Mutating a minibinder against a nematode acireductone dioxygenase

The target was probable inactive acireductone dioxygenase 2 from Caenorhabditis briggsae, and the starting design was a minibinder of 71 residues.

Target sequence: MQIWHMEPFPCGDRRLPHHVFPPKKITTTQLGALAGVQYYKVDLEDTASMKKRLSAVKTEKNVTFTDVFTVSETMLDFDDKMEQFYEAQTQKEDVISLVVEGTCYYDVEPEDDSWIRVQLEKGDLIVIPKGLSHRFTTTPQNFVKIQRFFSRKVEGTQG

Starting design: SDYTDRIFELMERIQNRFGISVRLRWDEDGDLGPEVNDASKLSPEEKEELEKELEELRELIRKQKEEEENQ

Folding the sequences together gives this model.
């Protein structure tokens, strides 16, 4: 996982790094302090370690269900969907994402117009706190497979 | 594990084939099982086909649990 401050008005392809100048990288501890974002490294090749880590996250975040979210160039309406994923949004629940294959960016906005870009790879688990402005894109490889974890039904649970 | 990729591929196949969402939910015993939404809009024939694929998915989940218990 790599983390950096983004330039304020990035030009061109959103999937490029868009580092501020001079480049300013951030540690996972700093990301937690700045934005409340949590990070866990999951060794997907060590089943026992993976199960222990995921069980701890499941208990801590009261996770009740999971799904799979895949982005690839072959998906229908790829360009339109990529535009939609990059719209800044907030969620009522924590966003809990584990990258199982490929790479992506989650950008977080702890202060207005001040974005921090988080590059995620296989085995990276991120927790974006509820209410934090964030957006999503891939790297230029245009591929990521993410297992998502939820504390309640996102759809069909309208009260 | 080898079963994880197959589980995810089958979930995506079911979602695409029937235009529904497929999730995995933990029950009270900690066992994982499939759950779908909006299946009521499917025809009786489509529901029958969906149930066959959900049973395949349950079998993969069962095999994954057995593999984990043997490690």
């Amino acid at each position: 996982m790599q983390i950096w401050h983004m330039e304020p008005f990035p030009c061109g392809d959103r999937r490029l790094p868009h580092h501020v100048f001079p480049p300013k990288k951030i540690t996972t501890t700093q990301l937690g302090a700045l934005a409340g974002v949590q990070y866990y490294k999951v060794d997907l090749e060590d089943t026992a370690s993976m199960k222990k880590r995921l069980s701890a996250v499941k208990t801590e975040k009261n996770v009740t269900f999971t799904d799979v979210f895949t982005v690839s160039e072959t998906m229908l309406d790829f360009d339109d969907k990529m535009e939609q994923f990059y719209e800044a949004q907030t969620q009522k629940e924590d966003v809990i994402s584990l990258v199982v294959e490929g790479t992506c960016y989650y950008d977080v906005e702890p202060e207005d117009d001040s974005w921090i870009r988080v590059q995620l790879e296989k085995g990276d688990l991120i927790v974006i706190p509820k209410g934090l402005s964030h957006r999503f894109t891939t790297t230029p490889q245009n591929f990521v497979k993410i297992q998502r974890f939820f504390s309640r039904k996102v759809e069909g649970t309208q009260g | 594990s080898d079963y994880t990729d197959r589980i995810f591929e089958l979930m995506e196949r079911i979602q695409n084939r029937f235009g529904i969402s497929v999730r995995l939910r933990w029950d009270e015993d900690g066992d994982l099982g499939p759950e779908v939404n909006d299946a009521s809009k499917l025809s009786p024939e489509e529901k029958e086909e969906l149930e066959k694929e959900l049973e395949e998915l349950r079998e993969l989940i069962r095999k994954q649990k057995e593999e984990e218990e043997n490690q």

All structures and effects on binding described here were predicted by computer, and none was measured at the bench.

The starting design met the target with its first helix and first strand. On the helix, Phe8 lay against target Val68, Val100 and Gln147. Met11 and Glu12 also touched target Val68, and Glu12 hydrogen-bonded to target Thr70. On the strand, Leu24 and Trp26 paired backbone to backbone with target Thr66 and Thr64, as neighbouring strands do in a sheet. Arg23 and Arg25 leaned on target Phe65, while Trp26 covered a patch that included target Lys58, Val63 and Phe149.

Each variant was built from, and compared with, the best design so far, called the working design. Residues belong to the binder unless marked as the target's.

1. With L24I, R25Y and Q64M in the binder, predicted affinity fell sharply. On the strand, Ile24 kept leucine's contacts with target Thr66, and Tyr25 still lay on target Phe65. Position 64, in the second helix, stayed off the interface. Elsewhere, Phe8 shifted from target Val100 toward target Thr66, and Met11 left target Val68. The helix may have been seated less well, but no single mutation could be blamed.

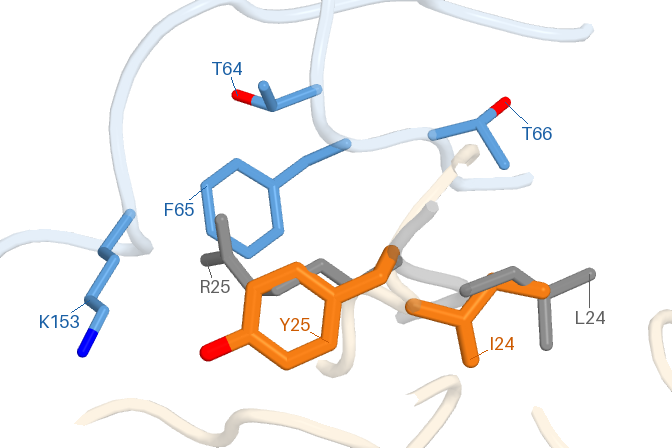
L24I and R25Y beside target Thr64, Phe65, Thr66 and Lys153, with old side chains in gray, new ones in orange and target residues in blue. Here and below, any dashes link polar atoms that lie close in one sampled model; the description keeps to bonds found in a majority of the models.

2. As far as predicted binding went, F8L, L24N and E68W together were roughly neutral. The smaller Leu8 reached the same target residues as phenylalanine had. Asn24 kept the backbone bond to target Thr66 but no longer packed against it, while Trp68, in the second helix, turned a glancing contact with target Lys51 into a closer one. Gains and losses may have cancelled, and the starting design stayed.

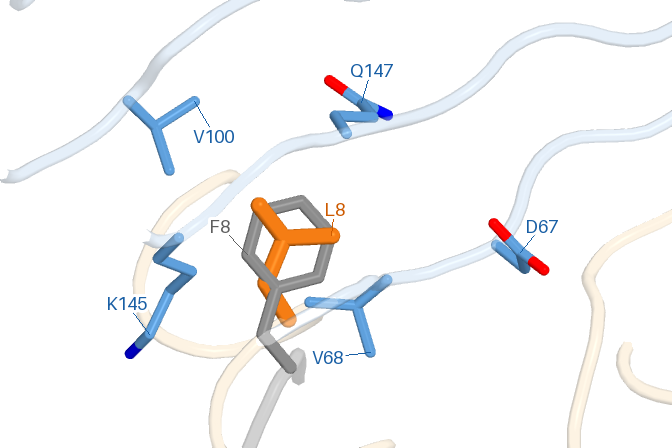
F8L among target Asp67, Val68, Val100, Lys145 and Gln147.

3. The model said that E12F and L24S greatly weakened the interface. It could not place this binder reliably, so there were no new contacts to interpret. Phenylalanine cannot make the side-chain hydrogen bond that Glu12 had offered target Thr70, and serine has little of leucine's surface to lay against target Thr66. Either loss could have contributed, and both mutations were dropped.

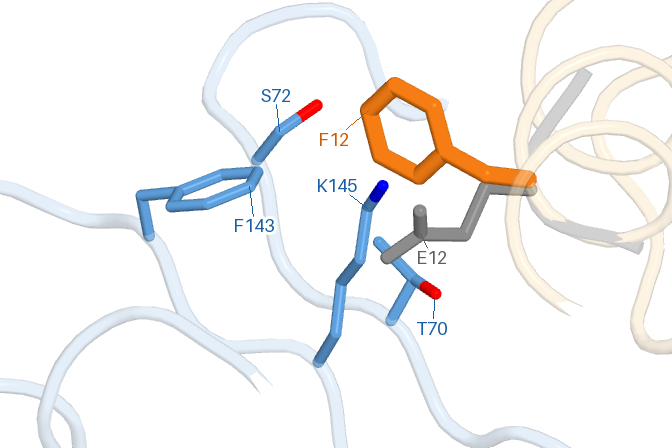
E12F, with the old binder laid onto the new pose, near target Thr70, Ser72, Phe143 and Lys145.

4. When the binder carried D2N and F8L, its predicted affinity rose. In the N-terminal loop, Asp2 had made no lasting contact, whereas Asn2 hydrogen-bonded to the backbone of target Leu44. An amide can donate a hydrogen bond, which a carboxylate cannot. Leu8 gave up target Val68 but held target Val100 and Gln147, and Thr4 came to rest on target Met50. The slimmer leucine may have let the helix settle differently. This variant became the working design.

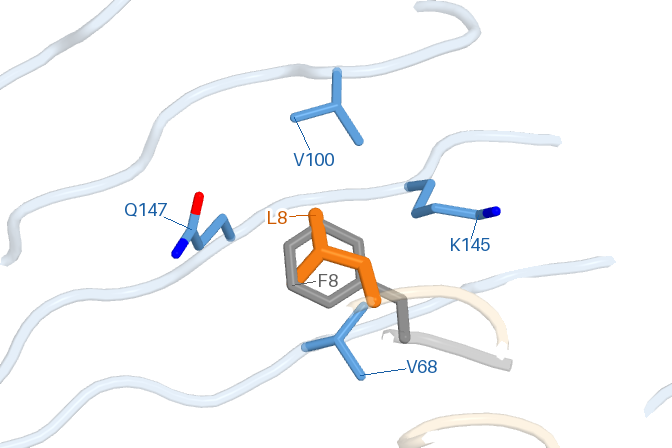
F8L beside target Val68, Val100, Lys145 and Gln147.

5. For binding the target, E9D and R25W were computed to be about neutral. Glu9, on the first helix, had lacked a steady partner, and the shorter Asp9 formed a salt bridge with target Lys145. The broad ring of Trp25 extended beyond target Phe65 to target Thr64 and Lys153. These added contacts did not explain the flat result, and neither mutation was kept.

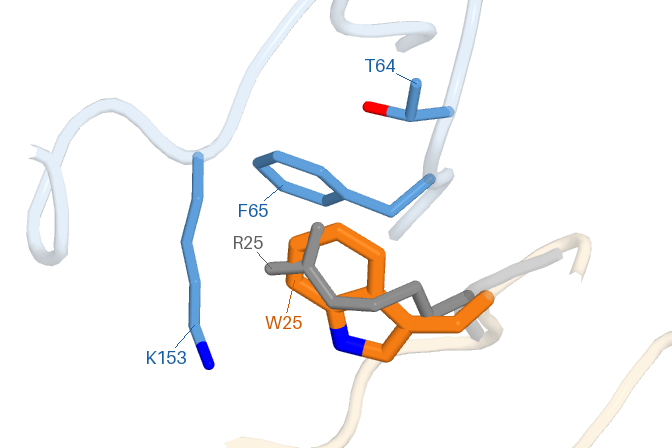
R25W beside target Thr64, Phe65 and Lys153.

6. According to the model, R25W, K52R and I61A weakened the interface severely. This time Trp25 touched only target Phe65, as arginine had. Leu24 lost its packing against target Thr66, and Thr4 left target Met50. Positions 52 and 61, in the second helix, had no steady target contact before or after. Since R25W had just been tolerated, one possibility is that trimming Ile61 to alanine loosened the binder's own fold. The variant was discarded.

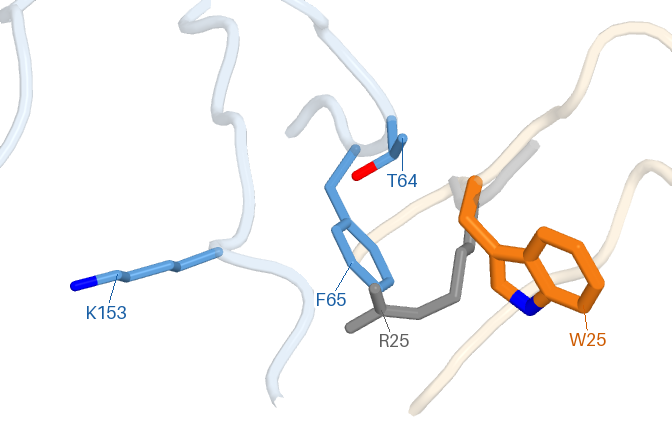
R25W with target Thr64, Phe65 and Lys153 around it.

7. Given M11T, E12N and Q71T, the binder lost predicted affinity. Met11 had been touching target Asp67, and Thr11 touched target Val68 instead. Asn12 preserved the hydrogen bond to target Thr70 but, being uncharged, lost the salt bridge that Glu12 made to target Lys145 in the working design. At the C-terminus, Thr71 gave up only a faint contact with target Thr47. The missing charge was a plausible cause, although Glu9 picked up that lysine. The working design stood.

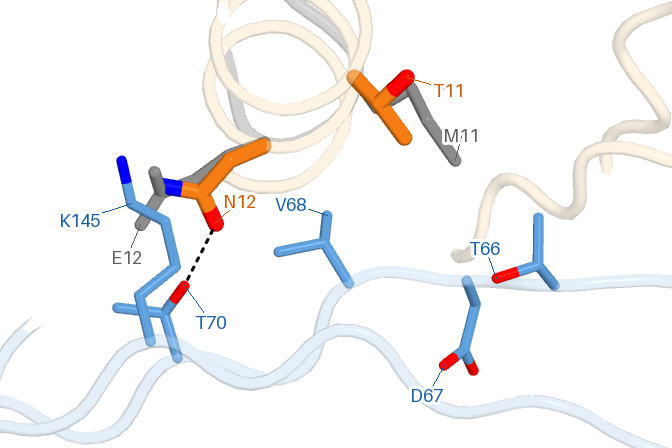
E12N and M11T near target Thr66, Asp67, Val68, Thr70 and Lys145.

8. In terms of modelled binding, T4H, E9D and Q64K were beneficial. His4 lay on target Met50, as threonine had, and added a hydrogen bond to target Gln147. Its ring offers both a flat face and polar nitrogens, which suits a methionine next to a glutamine. Asp9 again paired with target Lys145, Met11 regained target Val68, and Lys64 stayed off the interface. Histidine was a likely contributor, though it was not tested alone. All three mutations entered the working design.

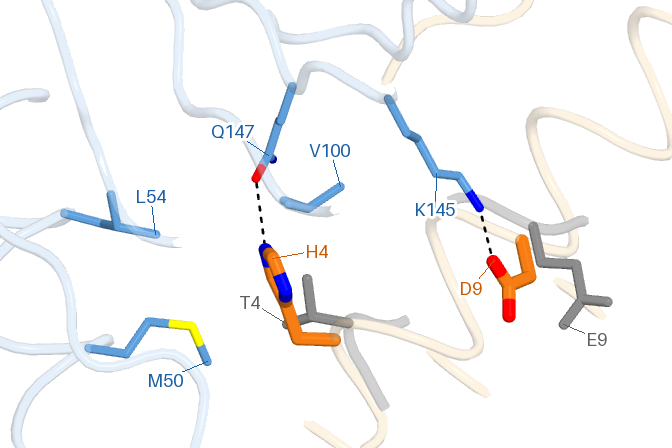
T4H and E9D near target Met50, Leu54, Val100, Lys145 and Gln147.

9. The model indicated that H4V and W26D made the interface far weaker. Val4 still touched target Met50 but had no polar group for target Gln147. Asp26 kept the backbone pairing with target Thr64 and formed a salt bridge with target Lys58, yet tryptophan's broad packing vanished. Leu24 and Arg25 also stopped packing against the target strand. The new charge pair apparently could not offset these losses, and the variant was set aside.

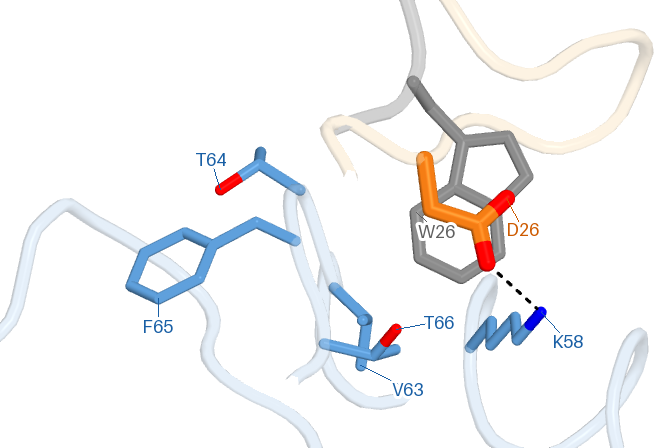
W26D among target Lys58, Val63, Thr64, Phe65 and Thr66.

10. Once the binder carried H4I, E67L and E68Q, its expected affinity fell. Like valine, Ile4 retained target Met50 and lost the hydrogen bond to target Gln147. The second helix saw little change: Leu67 lost a marginal contact with target Thr47, and Gln68 stayed on target Lys51. This again suggested that the polar side of His4 mattered, and the working design kept it.

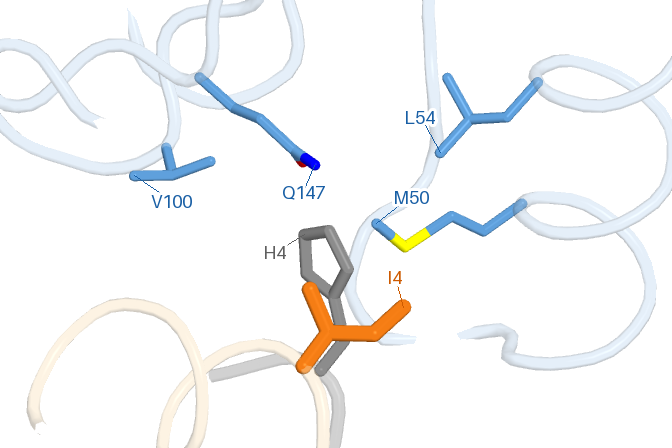
H4I beside target Met50, Leu54, Val100 and Gln147.

11. Where predicted binding was concerned, L8F and R25Y were strongly detrimental. The restored Phe8 touched target Val68 and Gln147 but missed target Val100, which leucine had reached. Tyr25 remained on target Phe65 and added target Arg152. Variant 1 had also combined Phe8 with Tyr25, lost the same valine contact and fared badly, but neither variant separated the two rings' effects. Neither mutation was adopted.

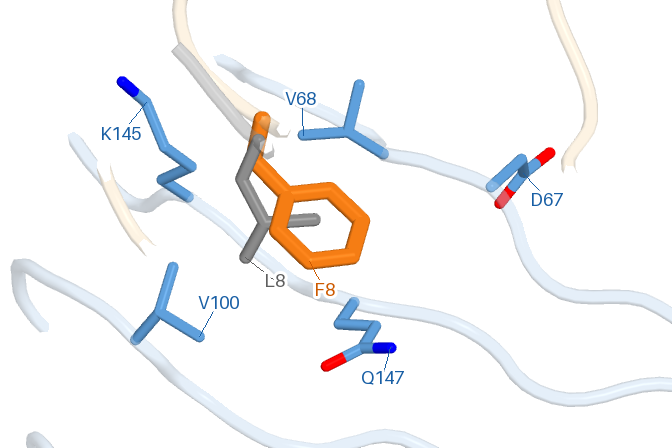
L8F among target Asp67, Val68, Val100, Lys145 and Gln147.

12. In the model, R23I, R25Q and E67S left the interface about as strong as before. Ile23 and Gln25 both rested on target Phe65, as the arginines had, and Gln25 also hydrogen-bonded to target Arg152. Ser67 shed a slight contact with target Thr47. The target's phenylalanine seemed to need the carbon portions of these side chains more than their positive charges. The working design was unchanged.

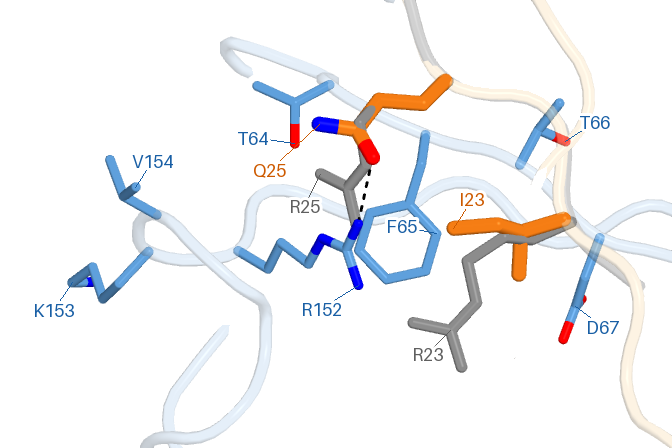
R23I and R25Q near target residues including Phe65, Asp67, Arg152 and Lys153.

13. With R23V and W26S in place, computed affinity held roughly steady. Val23 took over arginine's contact with target Phe65. Ser26 lost tryptophan's packing but kept the backbone bond to target Thr64 and hydrogen-bonded to target Lys58. Nearby, Asp27 and Glu28 made new bonds to target Lys58 and Ser55, perhaps in compensation. The large ring was therefore dispensable in this setting, although the variant was not carried forward.

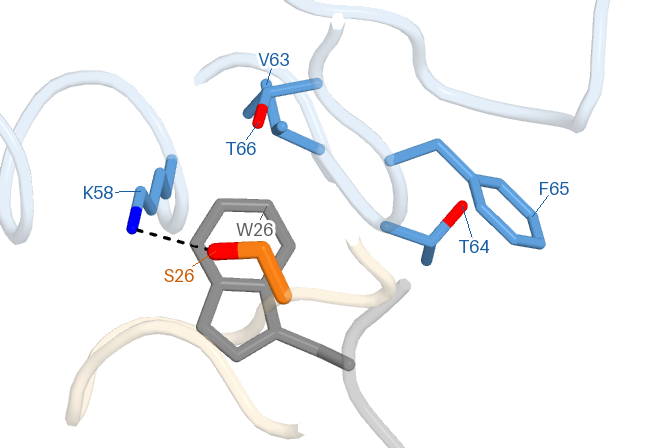
W26S among target Lys58, Val63, Thr64, Phe65 and Thr66.

14. For target binding, I7P, L24T and D31N were predicted to be highly detrimental. Thr24 kept its backbone pairing with target Thr66 and replaced leucine's packing with another hydrogen bond. Neither position 7, in the first helix, nor position 31, in the second strand, had a steady target contact before or after. However, His4 lost both target Met50 and Gln147. Proline lacks the backbone hydrogen that a helix relies on, so Pro7 may have distorted the turn carrying His4. The variant was dropped.

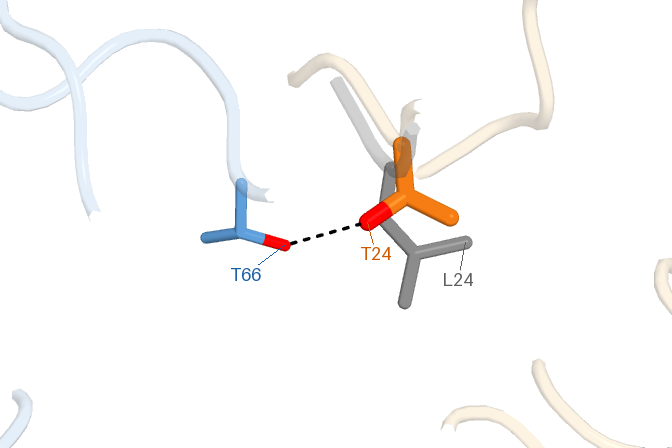
L24T beside target Thr66.

15. The model said that D5L, V22L and E69D strengthened the interface slightly. Asp5, on the first helix, had lacked a stable partner, while Leu5 joined Leu8 against target Val100, a nonpolar surface better suited to leucine than to a carboxylate. Leu22, in a loop, only grazed target Asp67, as valine had, and position 69 stayed clear of the target. Leu5 was the likeliest source of the small gain, though it was not isolated. All three mutations were kept.

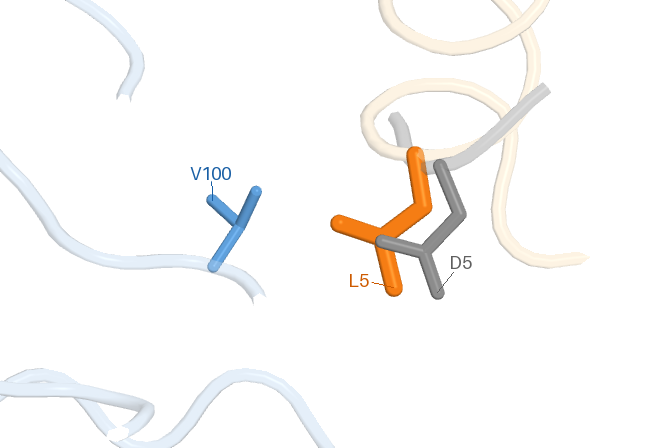
D5L beside target Val100.

That variant was the best overall, carrying D2N, T4H, D5L, F8L, E9D, V22L, Q64K and E69D. It was predicted to bind far better than the starting design, and its interface was modelled with confidence.

Final design: SNYHLRILDLMERIQNRFGISLRLRWDEDGDLGPEVNDASKLSPEEKEELEKELEELRELIRKKKEEEDNQ

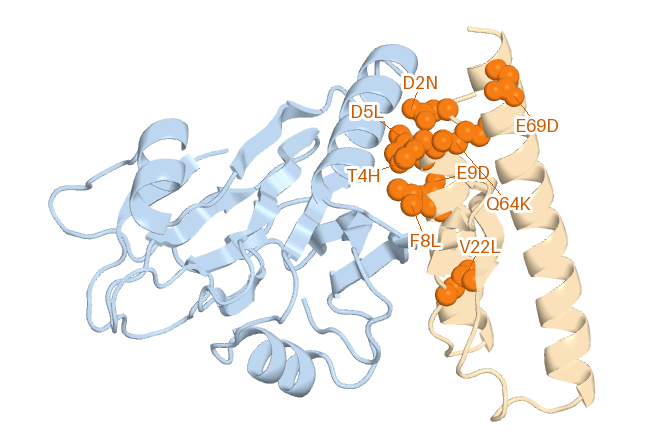
The whole final complex, with the target in pale blue, the binder in pale orange and side chains that differ from the start as orange spheres.

The predictions favored a first helix that matched the target's mixed chemistry. Leucines at positions 5 and 8 covered target Val100, and Met11 lay over target Asp67 and Val68. Histidine at position 4 spanned target Met50 and Gln147. Acidic residues at 9 and 12 paired with target Lys145, with Glu12 also bonding to target Thr70. Asn2 and Gln15 supplied amides for the backbone of target Leu44 and Val68. Because mutations always came in groups, these individual preferences remained inferences.

On the strand, the predictions favored backbone pairing from positions 24 and 26 to target Thr66 and Thr64, with side chains at 23 and 25 that could rest on target Phe65, charged or not. Leu24 and Trp26 were retained, although asparagine and serine, respectively, were tolerated. The predictions argued against variants with proline in the first helix, a purely nonpolar residue at 4, no acid at 12, or Phe8 together with Tyr25. They also suggested caution with isoleucine, serine or threonine at 24, aspartate at 26, and trimming a nonpolar residue such as Ile61, even away from the interface.